Designing a nanobody against a DUF465 domain-containing protein

The target is a small DUF465 domain-containing protein from Pseudomonadota.

Target sequence: MRDKIDTECFREYAKLRELRINHRDLDDLIDRLSHDPLVDQLRIRRLKKRRLILKDMITRLESDIIPDLDA

Starting nanobody: QVQLQESGGGLVQPGGSLRLSCAASGSTSRILITGWYRQAPGKQRELVAAIARGRPPGYADSVKGRFTISRDNAKNTVYLQMNSLKPEDTAVYYCTAMLRGDKPEYWGQGTQVTVSS

Computed backbone of the complex, before any changes:
């Protein structure tokens, strides 16, 4: 059985950093494509959906690190 | 806004110890997780330790058992105790913080740690 004490914060830091970089890169891409009048609007819509999924993942991980606690 | 100020670096012999400090000021209640990165010459930065409030700390395999990260909440200060230092630990050590929300992580200026005979 593996002890989890030595990896939790390290993994969470690394994962949160990764997700934020990916979200920022996708946000920049959507911004650039939105200024191109020839771009496929279905492509932009699909990218925006992926951006929302990344944002949701980021929000959930932030809550896992320091939960809003009612107990 | 968060400001991070590192201290405690220096020159030490192999097998020696150093304690790095990272004092945080500003909107410190928004900090989710504080970490230490290091960057040796010619290498990419690597995360070596991280800590969040009320959670067990985490470490890279290369420093596990030798380094200990801890936090003094009253002083808003995070420490990295480095024991059994080796020449391969020579690097600039940076304190970092990730806050809630989609903001850039904050970085200190770095403190040099040199392990040499």
């Amino acid at each position: 059985m593996r002890d989890k004490i030595d990896t939790e914060c390290f993994r969470e830091y690394a994962k949160l950093r990764e997700l934020r970089i990916n979200h920022r890169d996708l946000d920049d891409l959507i911004d650039r494509l939105s200024h191109d009048p020839l771009v496929d609007q279905l492509r932009i819509r699909r990218l925006k959906k992926r951006r929302l999924i990344l944002k949701d993942m980021i929000t959930r991980l932030e809550s896992d690190i320091i939960p809003d606690l009612d107990a | 806004q968060v400001q991070l100020q590192e201290s405690g670096g220096g020159l030490v012999q192999p097998g020696g110890s150093l304690r790095l400090s990272c004092a945080a000021s500003g909107s410190t209640s928004r900090i989710l997780i504080t970490g230490w990165y290091r960057q040796a010459p010619g290498k990419q930065r690597e995360l070596v330790a991280a800590i969040a409030r009320g959670r067990p700390p985490g470490y890279a395999d290369s420093v596990k058992g030798r380094f200990t990260i801890s936090r003094d909440n009253a002083k808003n200060t995070v420490y990295l105790q480095m024991n059994s230092l080796k020449p391969e630990d020579t690097a600039v050590y940076y304190c970092t913080a990730m806050l809630r929300g989609d903001k850039p992580e904050y970085w200190g200026q770095g403190t040099q740690v040199t392990v040499s005979s």

The site is mostly helical, spanning target residues T7 to R24 and E62 to D68. Numbering runs sequentially along each chain rather than following an antibody scheme. All structures and outcomes here come from computer prediction, and none from experiment. Each trial makes substitutions in the parent, the best nanobody so far.

Trial 1. What does G58P do in CDR2, where the glycine grazes target D6, T7, C9 and F10? Result: Predicted binding is weaker. No reliable pose emerges, but there may be little room for a side chain here.

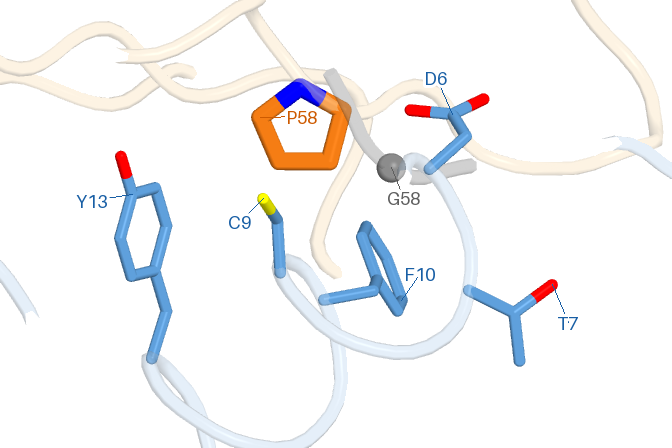
G58P near target D6, T7, C9 and F10, with the old side chain gray, the new one orange and target residues blue. Here and below, any dashes link polar atoms that lie close in one sampled model; some don't hold up in repeat predictions, and the text doesn't count them.

Trial 2. How does A52L + R100H fare? A52 in CDR2 lightly touches target C9 and I65, while R100 in CDR3 brushes target R20, E62 and I66. Result: The pair weakens predicted binding. With the pose uncertain, neither substitution can be singled out.

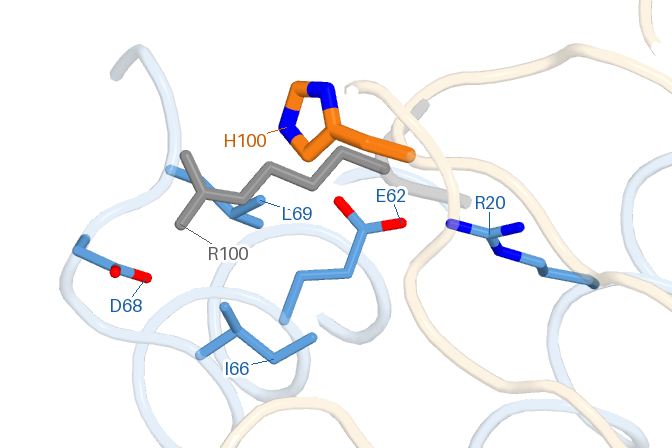
R100H beside target R20, E62 and I66.

Trial 3. What follows from G35A in CDR1, where the glycine only skims target Y13? Result: Predicted binding weakens, and the nanobody has no dependable placement. Even a methyl group may crowd the tyrosine.

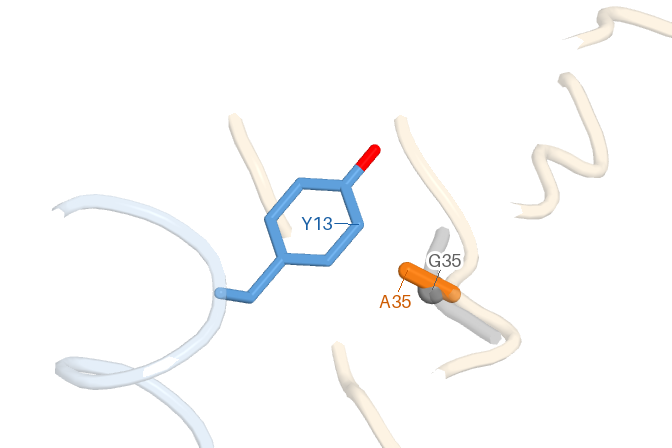
G35A next to target Y13.

Trial 4. What about G58L, at the glycine bordering target D6, T7, C9 and F10? Result: Binding is predicted to be weaker. The pose is unresolved, though leucine's hydrophobicity seems not to make up for its size.

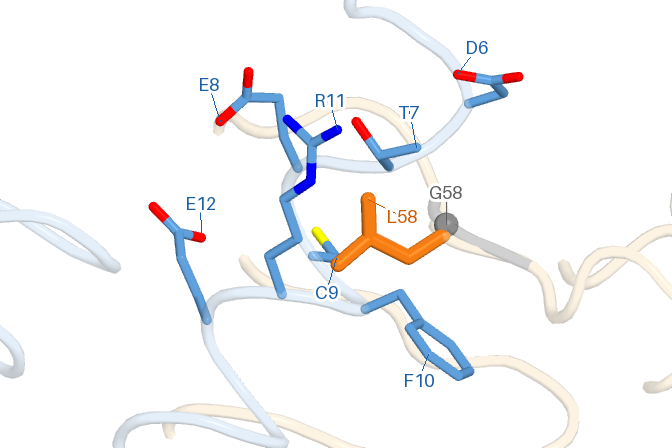
G58L, laid onto the parent's pose, among target residues D6 to E12.

Trial 5. How does G58H fare beside those same target residues? Result: Predicted binding is much weaker, with no trustworthy pose. Proline, leucine and histidine all lose to glycine, suggesting a tight space or a need for glycine's backbone flexibility.

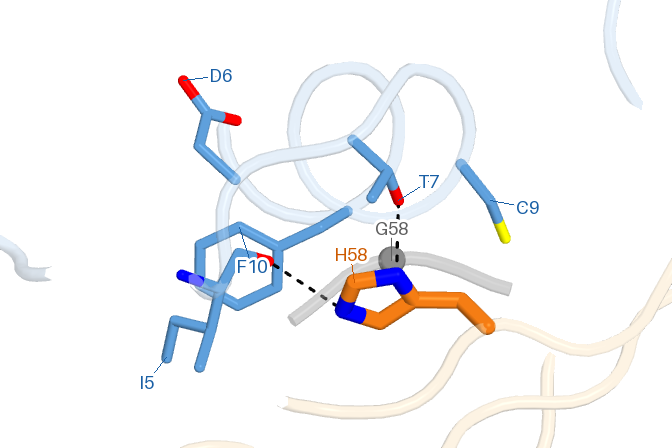
G58H near target D6, T7, C9 and F10.

Trial 6. What does T96W + M98D do in CDR3? T96 hydrogen-bonds to target Y13, and M98 rests against target Y13, L16 and R17. Result: Weaker binding is predicted, and the pose is unsettled. Bulk replacing a small hydroxyl could be responsible, as could a charge on a largely hydrophobic patch.

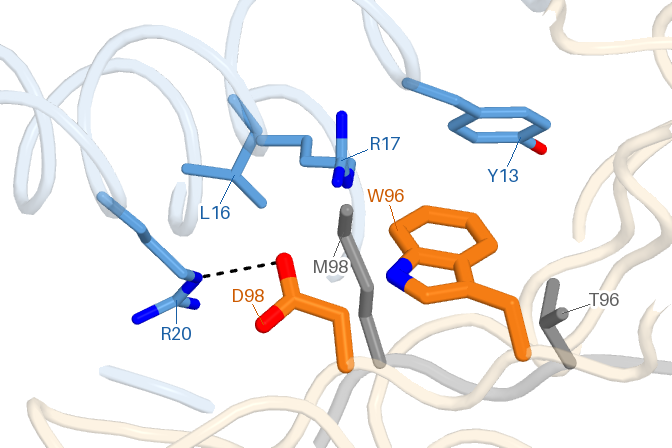
T96W + M98D by target Y13, L16, R17 and R20.

Trial 7. What happens with P104R in CDR3, where the proline scarcely reaches target R24? Result: Predicted binding is stronger, and this design becomes the parent. R104 only grazes target R20, but binder M98 now packs against that arginine, and binder D102 replaces G101 in making a backbone hydrogen bond to it. Binder R100 gains a hydrogen bond to the target's I66 backbone. Removing proline may let the loop settle better.

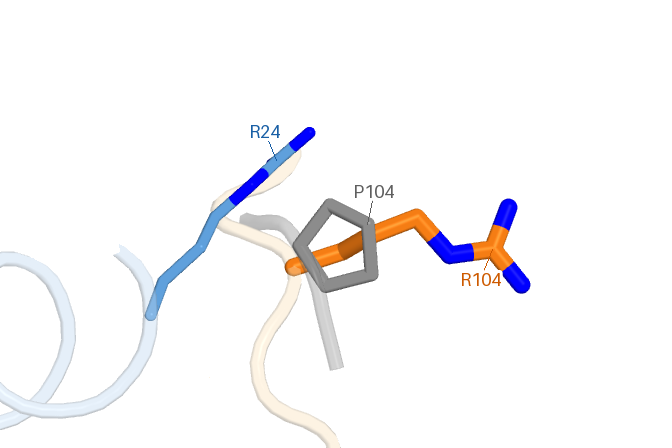
P104R near target R24.

Trial 8. How does R53N + K103E compare? R53 in CDR2 brushes target I66, and K103 in CDR3 forms a salt bridge with target D27. Result: The pair strengthens predicted binding and is carried forward. N53 remains peripheral, E103 packs against and hydrogen-bonds to target H23, and binder R100 picks up target D68. An acid may suit the neighborhood of target R20 and R24, though neither substitution is tested alone.

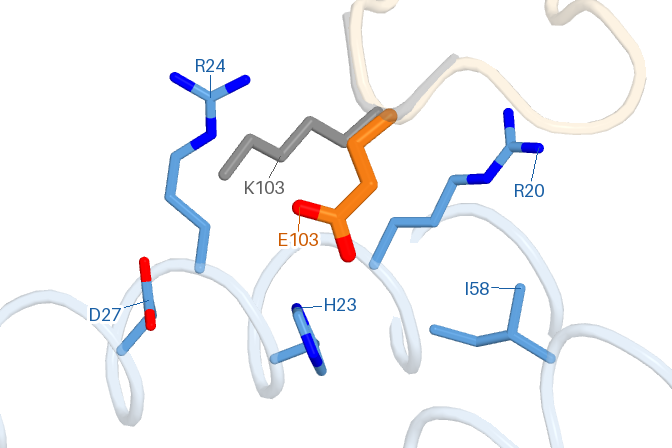
K103E among target R20, H23, R24 and D27.

Trial 9. What comes of I33L + A50M? I33 in CDR1 lies against target C9, E12 and Y13, and A50 in CDR2 against target C9 and Y13. Result: Predicted binding is far weaker. L33 contacts target Y13 and I65, and M50 adds target F10. Binder Y37 gains a hydrogen bond to target Y13, but binder T96 and E105 lose theirs, so extra bulk may disturb the tyrosine's fit.

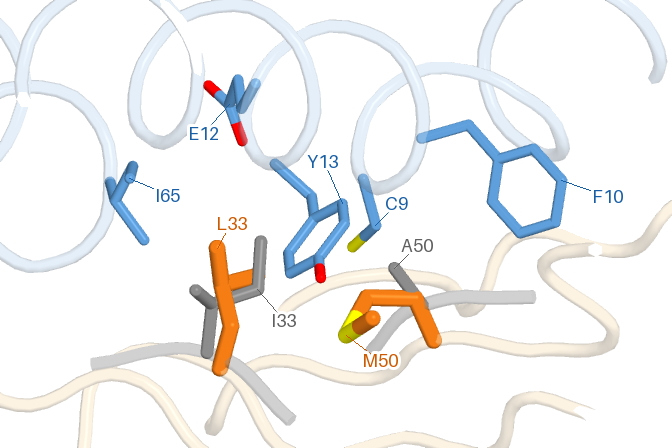
I33L + A50M around target C9, F10, Y13 and I65.

Trial 10. What about I33F + L99T? I33 sits on target C9, E12 and Y13, while the L99 backbone hydrogen-bonds to target R20. Result: A large weakening of binding is predicted. T99 keeps the backbone bond and F33 adds target L16 and I65, but binder A50 leaves target C9 and binder E105 loses its bond to target Y13. The ring may crowd the interface, although L99T could also contribute.

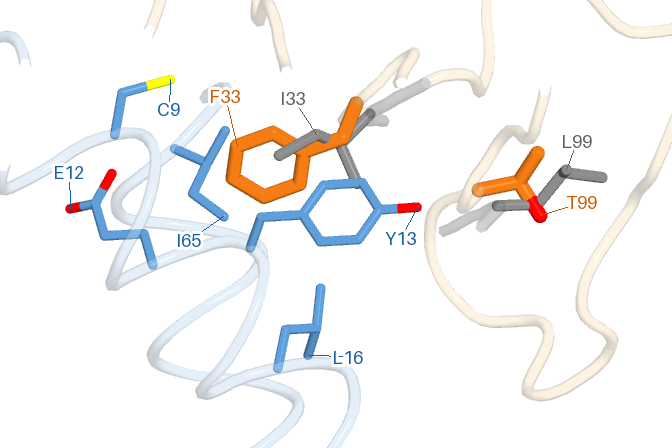
I33F + L99T, with target C9, E12, Y13, L16 and I65.

Trial 11. What does P56E do in CDR2, where the proline shares a backbone-to-backbone hydrogen bond with target C9? Result: Predicted binding is about the same, and the parent stays. E56 barely reaches target C9, so that bond appears dispensable.

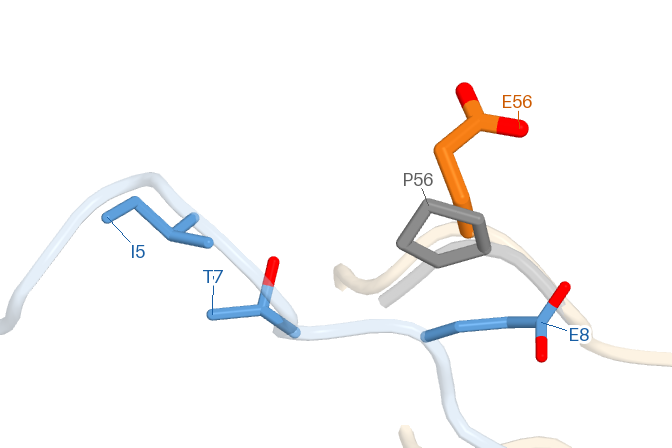
P56E near target I5, T7 and E8.

Trial 12. How does L32F fare in CDR1, where the leucine packs against target E62 and I66? Result: Predicted binding becomes much weaker. F32 also reaches target L16, R20 and I65, but binder I33 slips off target C9 and E12, and binder R100 loses its bond to target I66. The larger ring probably gains its contacts by displacing its neighbors.

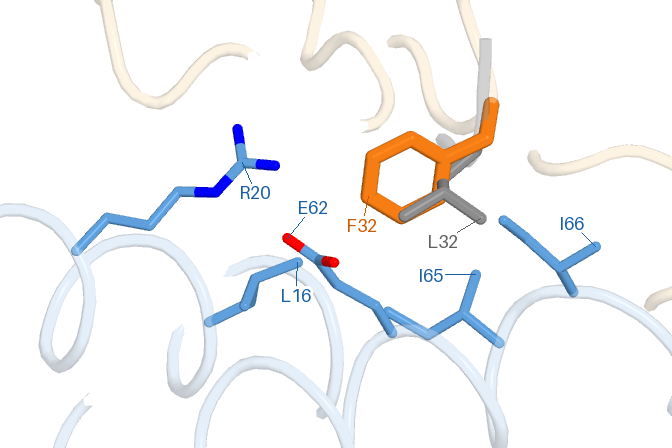
L32F against target L16, R20, E62, I65 and I66.

Trial 13. What follows from M98L + R100K? M98 covers target Y13, L16 and R17, while R100 bonds to the target's I66 backbone and packs against its D68. Result: The pair gives weaker predicted binding. L98 misses target R17, K100 shifts to target E62 and L69, and binder E105 loses its bond to target Y13. Lysine may be unable to reproduce arginine's hydrogen bonding, but the two effects are not separated here.

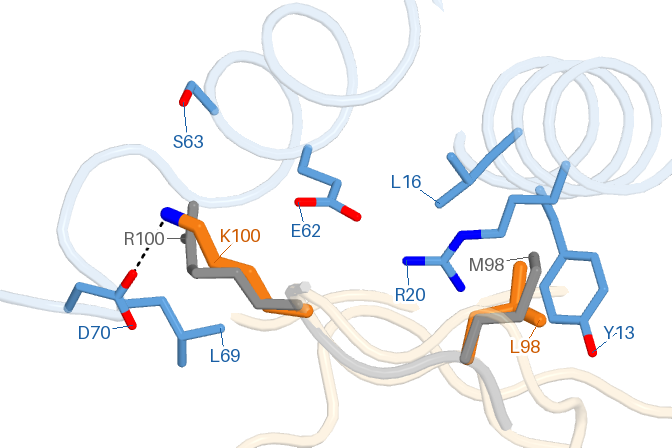
M98L + R100K near target Y13, L16, E62 and L69.

Trial 14. What happens with T34N in CDR1, where the threonine hardly touches target Y13? Result: Stronger binding is predicted, making this the new parent. N34 is just as marginal, but binder L32 gains target I65 and binder A52 gains target I66, while binder I33 leaves target E12. The benefit is probably indirect, through the seating of the loops.

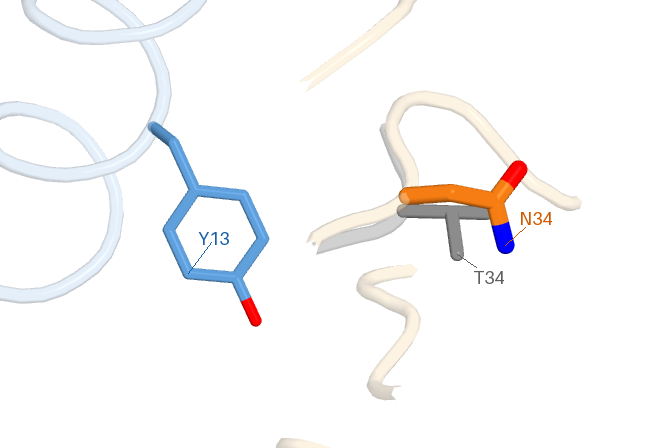
T34N near target Y13.

Trial 15. What does E105D do in CDR3? The glutamate packs against target Y13 and R17, hydrogen-bonding to the first and forming a salt bridge with the second. Result: Predicted binding is weaker. D105 keeps target R17 but loses Y13, apparently too short to reach both.

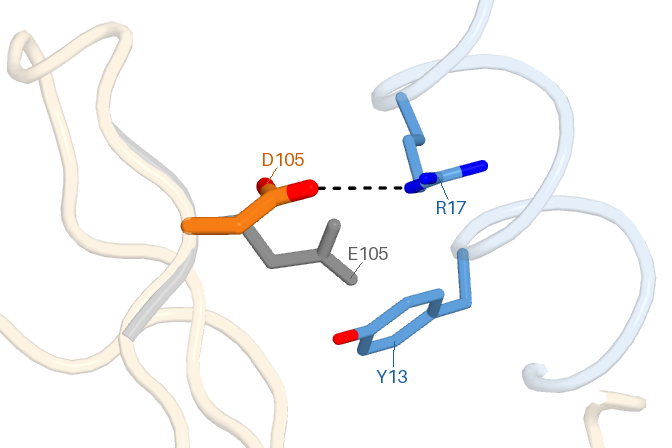
E105D beside target Y13 and R17.

Trial 16. How does M98L fare alone, replacing the methionine on target Y13, L16 and R17? Result: Predicted binding is essentially unchanged, so the parent remains. L98 keeps target Y13 and L16, which seems to suffice, although binder L32 and A52 lose their recently gained contacts. This points to R100K as the cost in trial 13, allowing for the different parent.

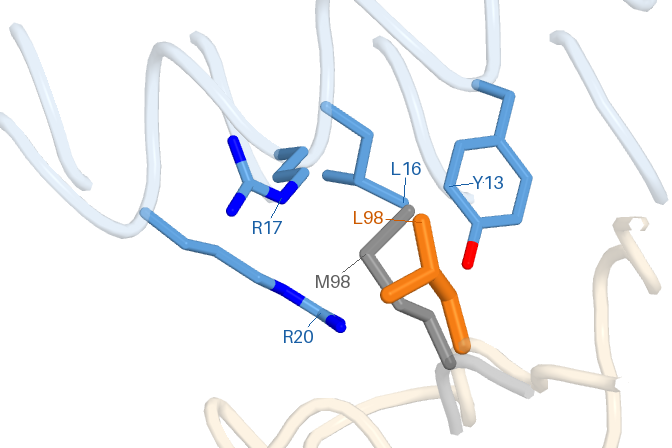
M98L by target Y13, L16, R17 and R20.

Trial 17. What about G35R + E103Y? G35 skims target Y13, and E103 hydrogen-bonds to target H23. Result: Binding is predicted to be far weaker, with no credible pose. Arginine is unlikely to fit where alanine fares poorly, though losing the glutamate may also matter.

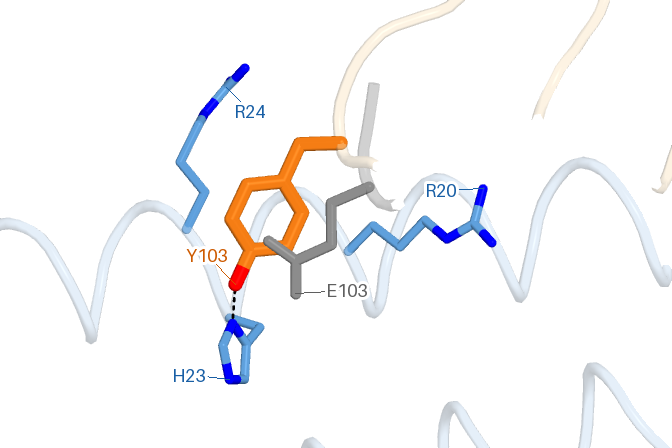
E103Y near target R20, H23 and R24.

Trial 18. What comes of P56I, where the proline now only brushes target C9? Result: Predicted binding holds about level, and the parent is kept. I56 packs against target I5 and D6, peripheral contacts that seem to add little.

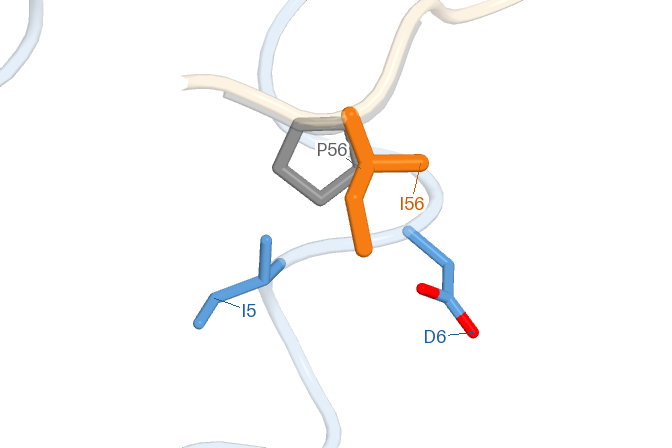
P56I beside target I5 and D6.

Trial 19. How does I33L + P56I compare? I33 rests on target C9 and Y13, and P56 grazes target C9. Result: There is little change in predicted binding, and the parent stands. L33 trades target C9 for I65, which binder L32 gives up, while I56 makes only faint contact. Leucine thus seems tolerated, making A50M the likelier cause in trial 9, though the parent differs.

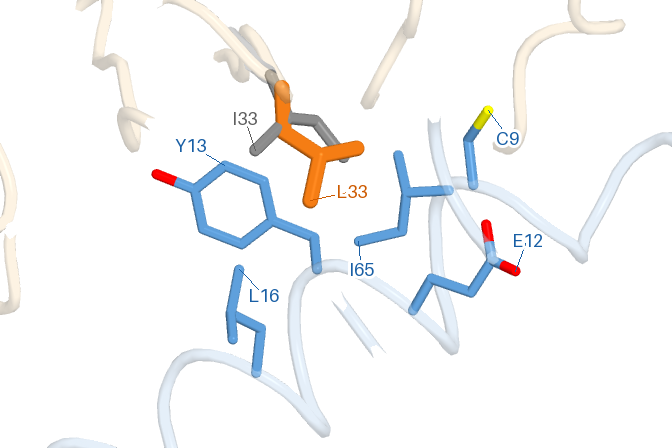
I33L among target C9, E12, Y13, L16 and I65.

The best design carries T34N + R53N + K103E + P104R. Its predicted binding is much stronger than the starting nanobody's, and its interface is modelled with moderate confidence.

Final nanobody: QVQLQESGGGLVQPGGSLRLSCAASGSTSRILINGWYRQAPGKQRELVAAIANGRPPGYADSVKGRFTISRDNAKNTVYLQMNSLKPEDTAVYYCTAMLRGDEREYWGQGTQVTVSS

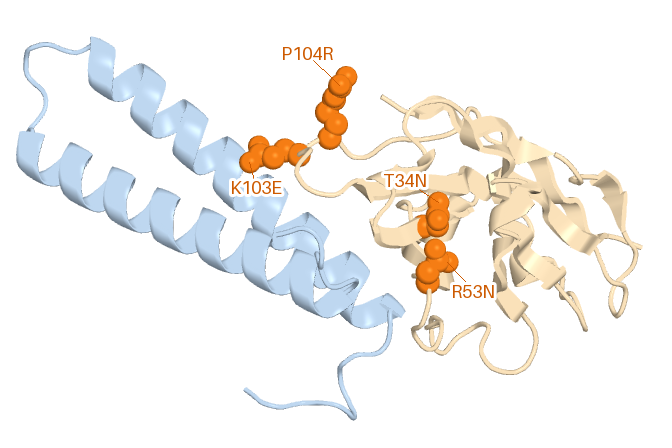
The final complex, with the target pale blue, the binder pale orange and side chains that differ from the start as orange spheres.

What does this target want from a binder? The predictions favor a close fit around target Y13, with packing from binder I33, Y37, L47, A50 and M98 and hydrogen bonds from binder T96 and E105. Binder positions 33 and 98 suit moderate hydrophobic side chains and appear to accept leucine, while 105 needs glutamate's reach to span target Y13 and R17.

Around that center, the favored design has binder L32 and A52 on the target's I65–I66 stretch, binder R55 paired with target E12, binder R100 bonded to the target's I66 backbone, and binder E103 at target H23. The CDR3 backbone holds target R20 and E62. Asparagine at binder 34 and arginine at 104 seem to help indirectly, and 56 is permissive.

The predictions argue against replacing the binder's glycines at 35 and 58, against phenylalanine at 32 and, less certainly, against extra bulk at 33, 50 and 96. Added contacts tend not to pay when they displace existing ones.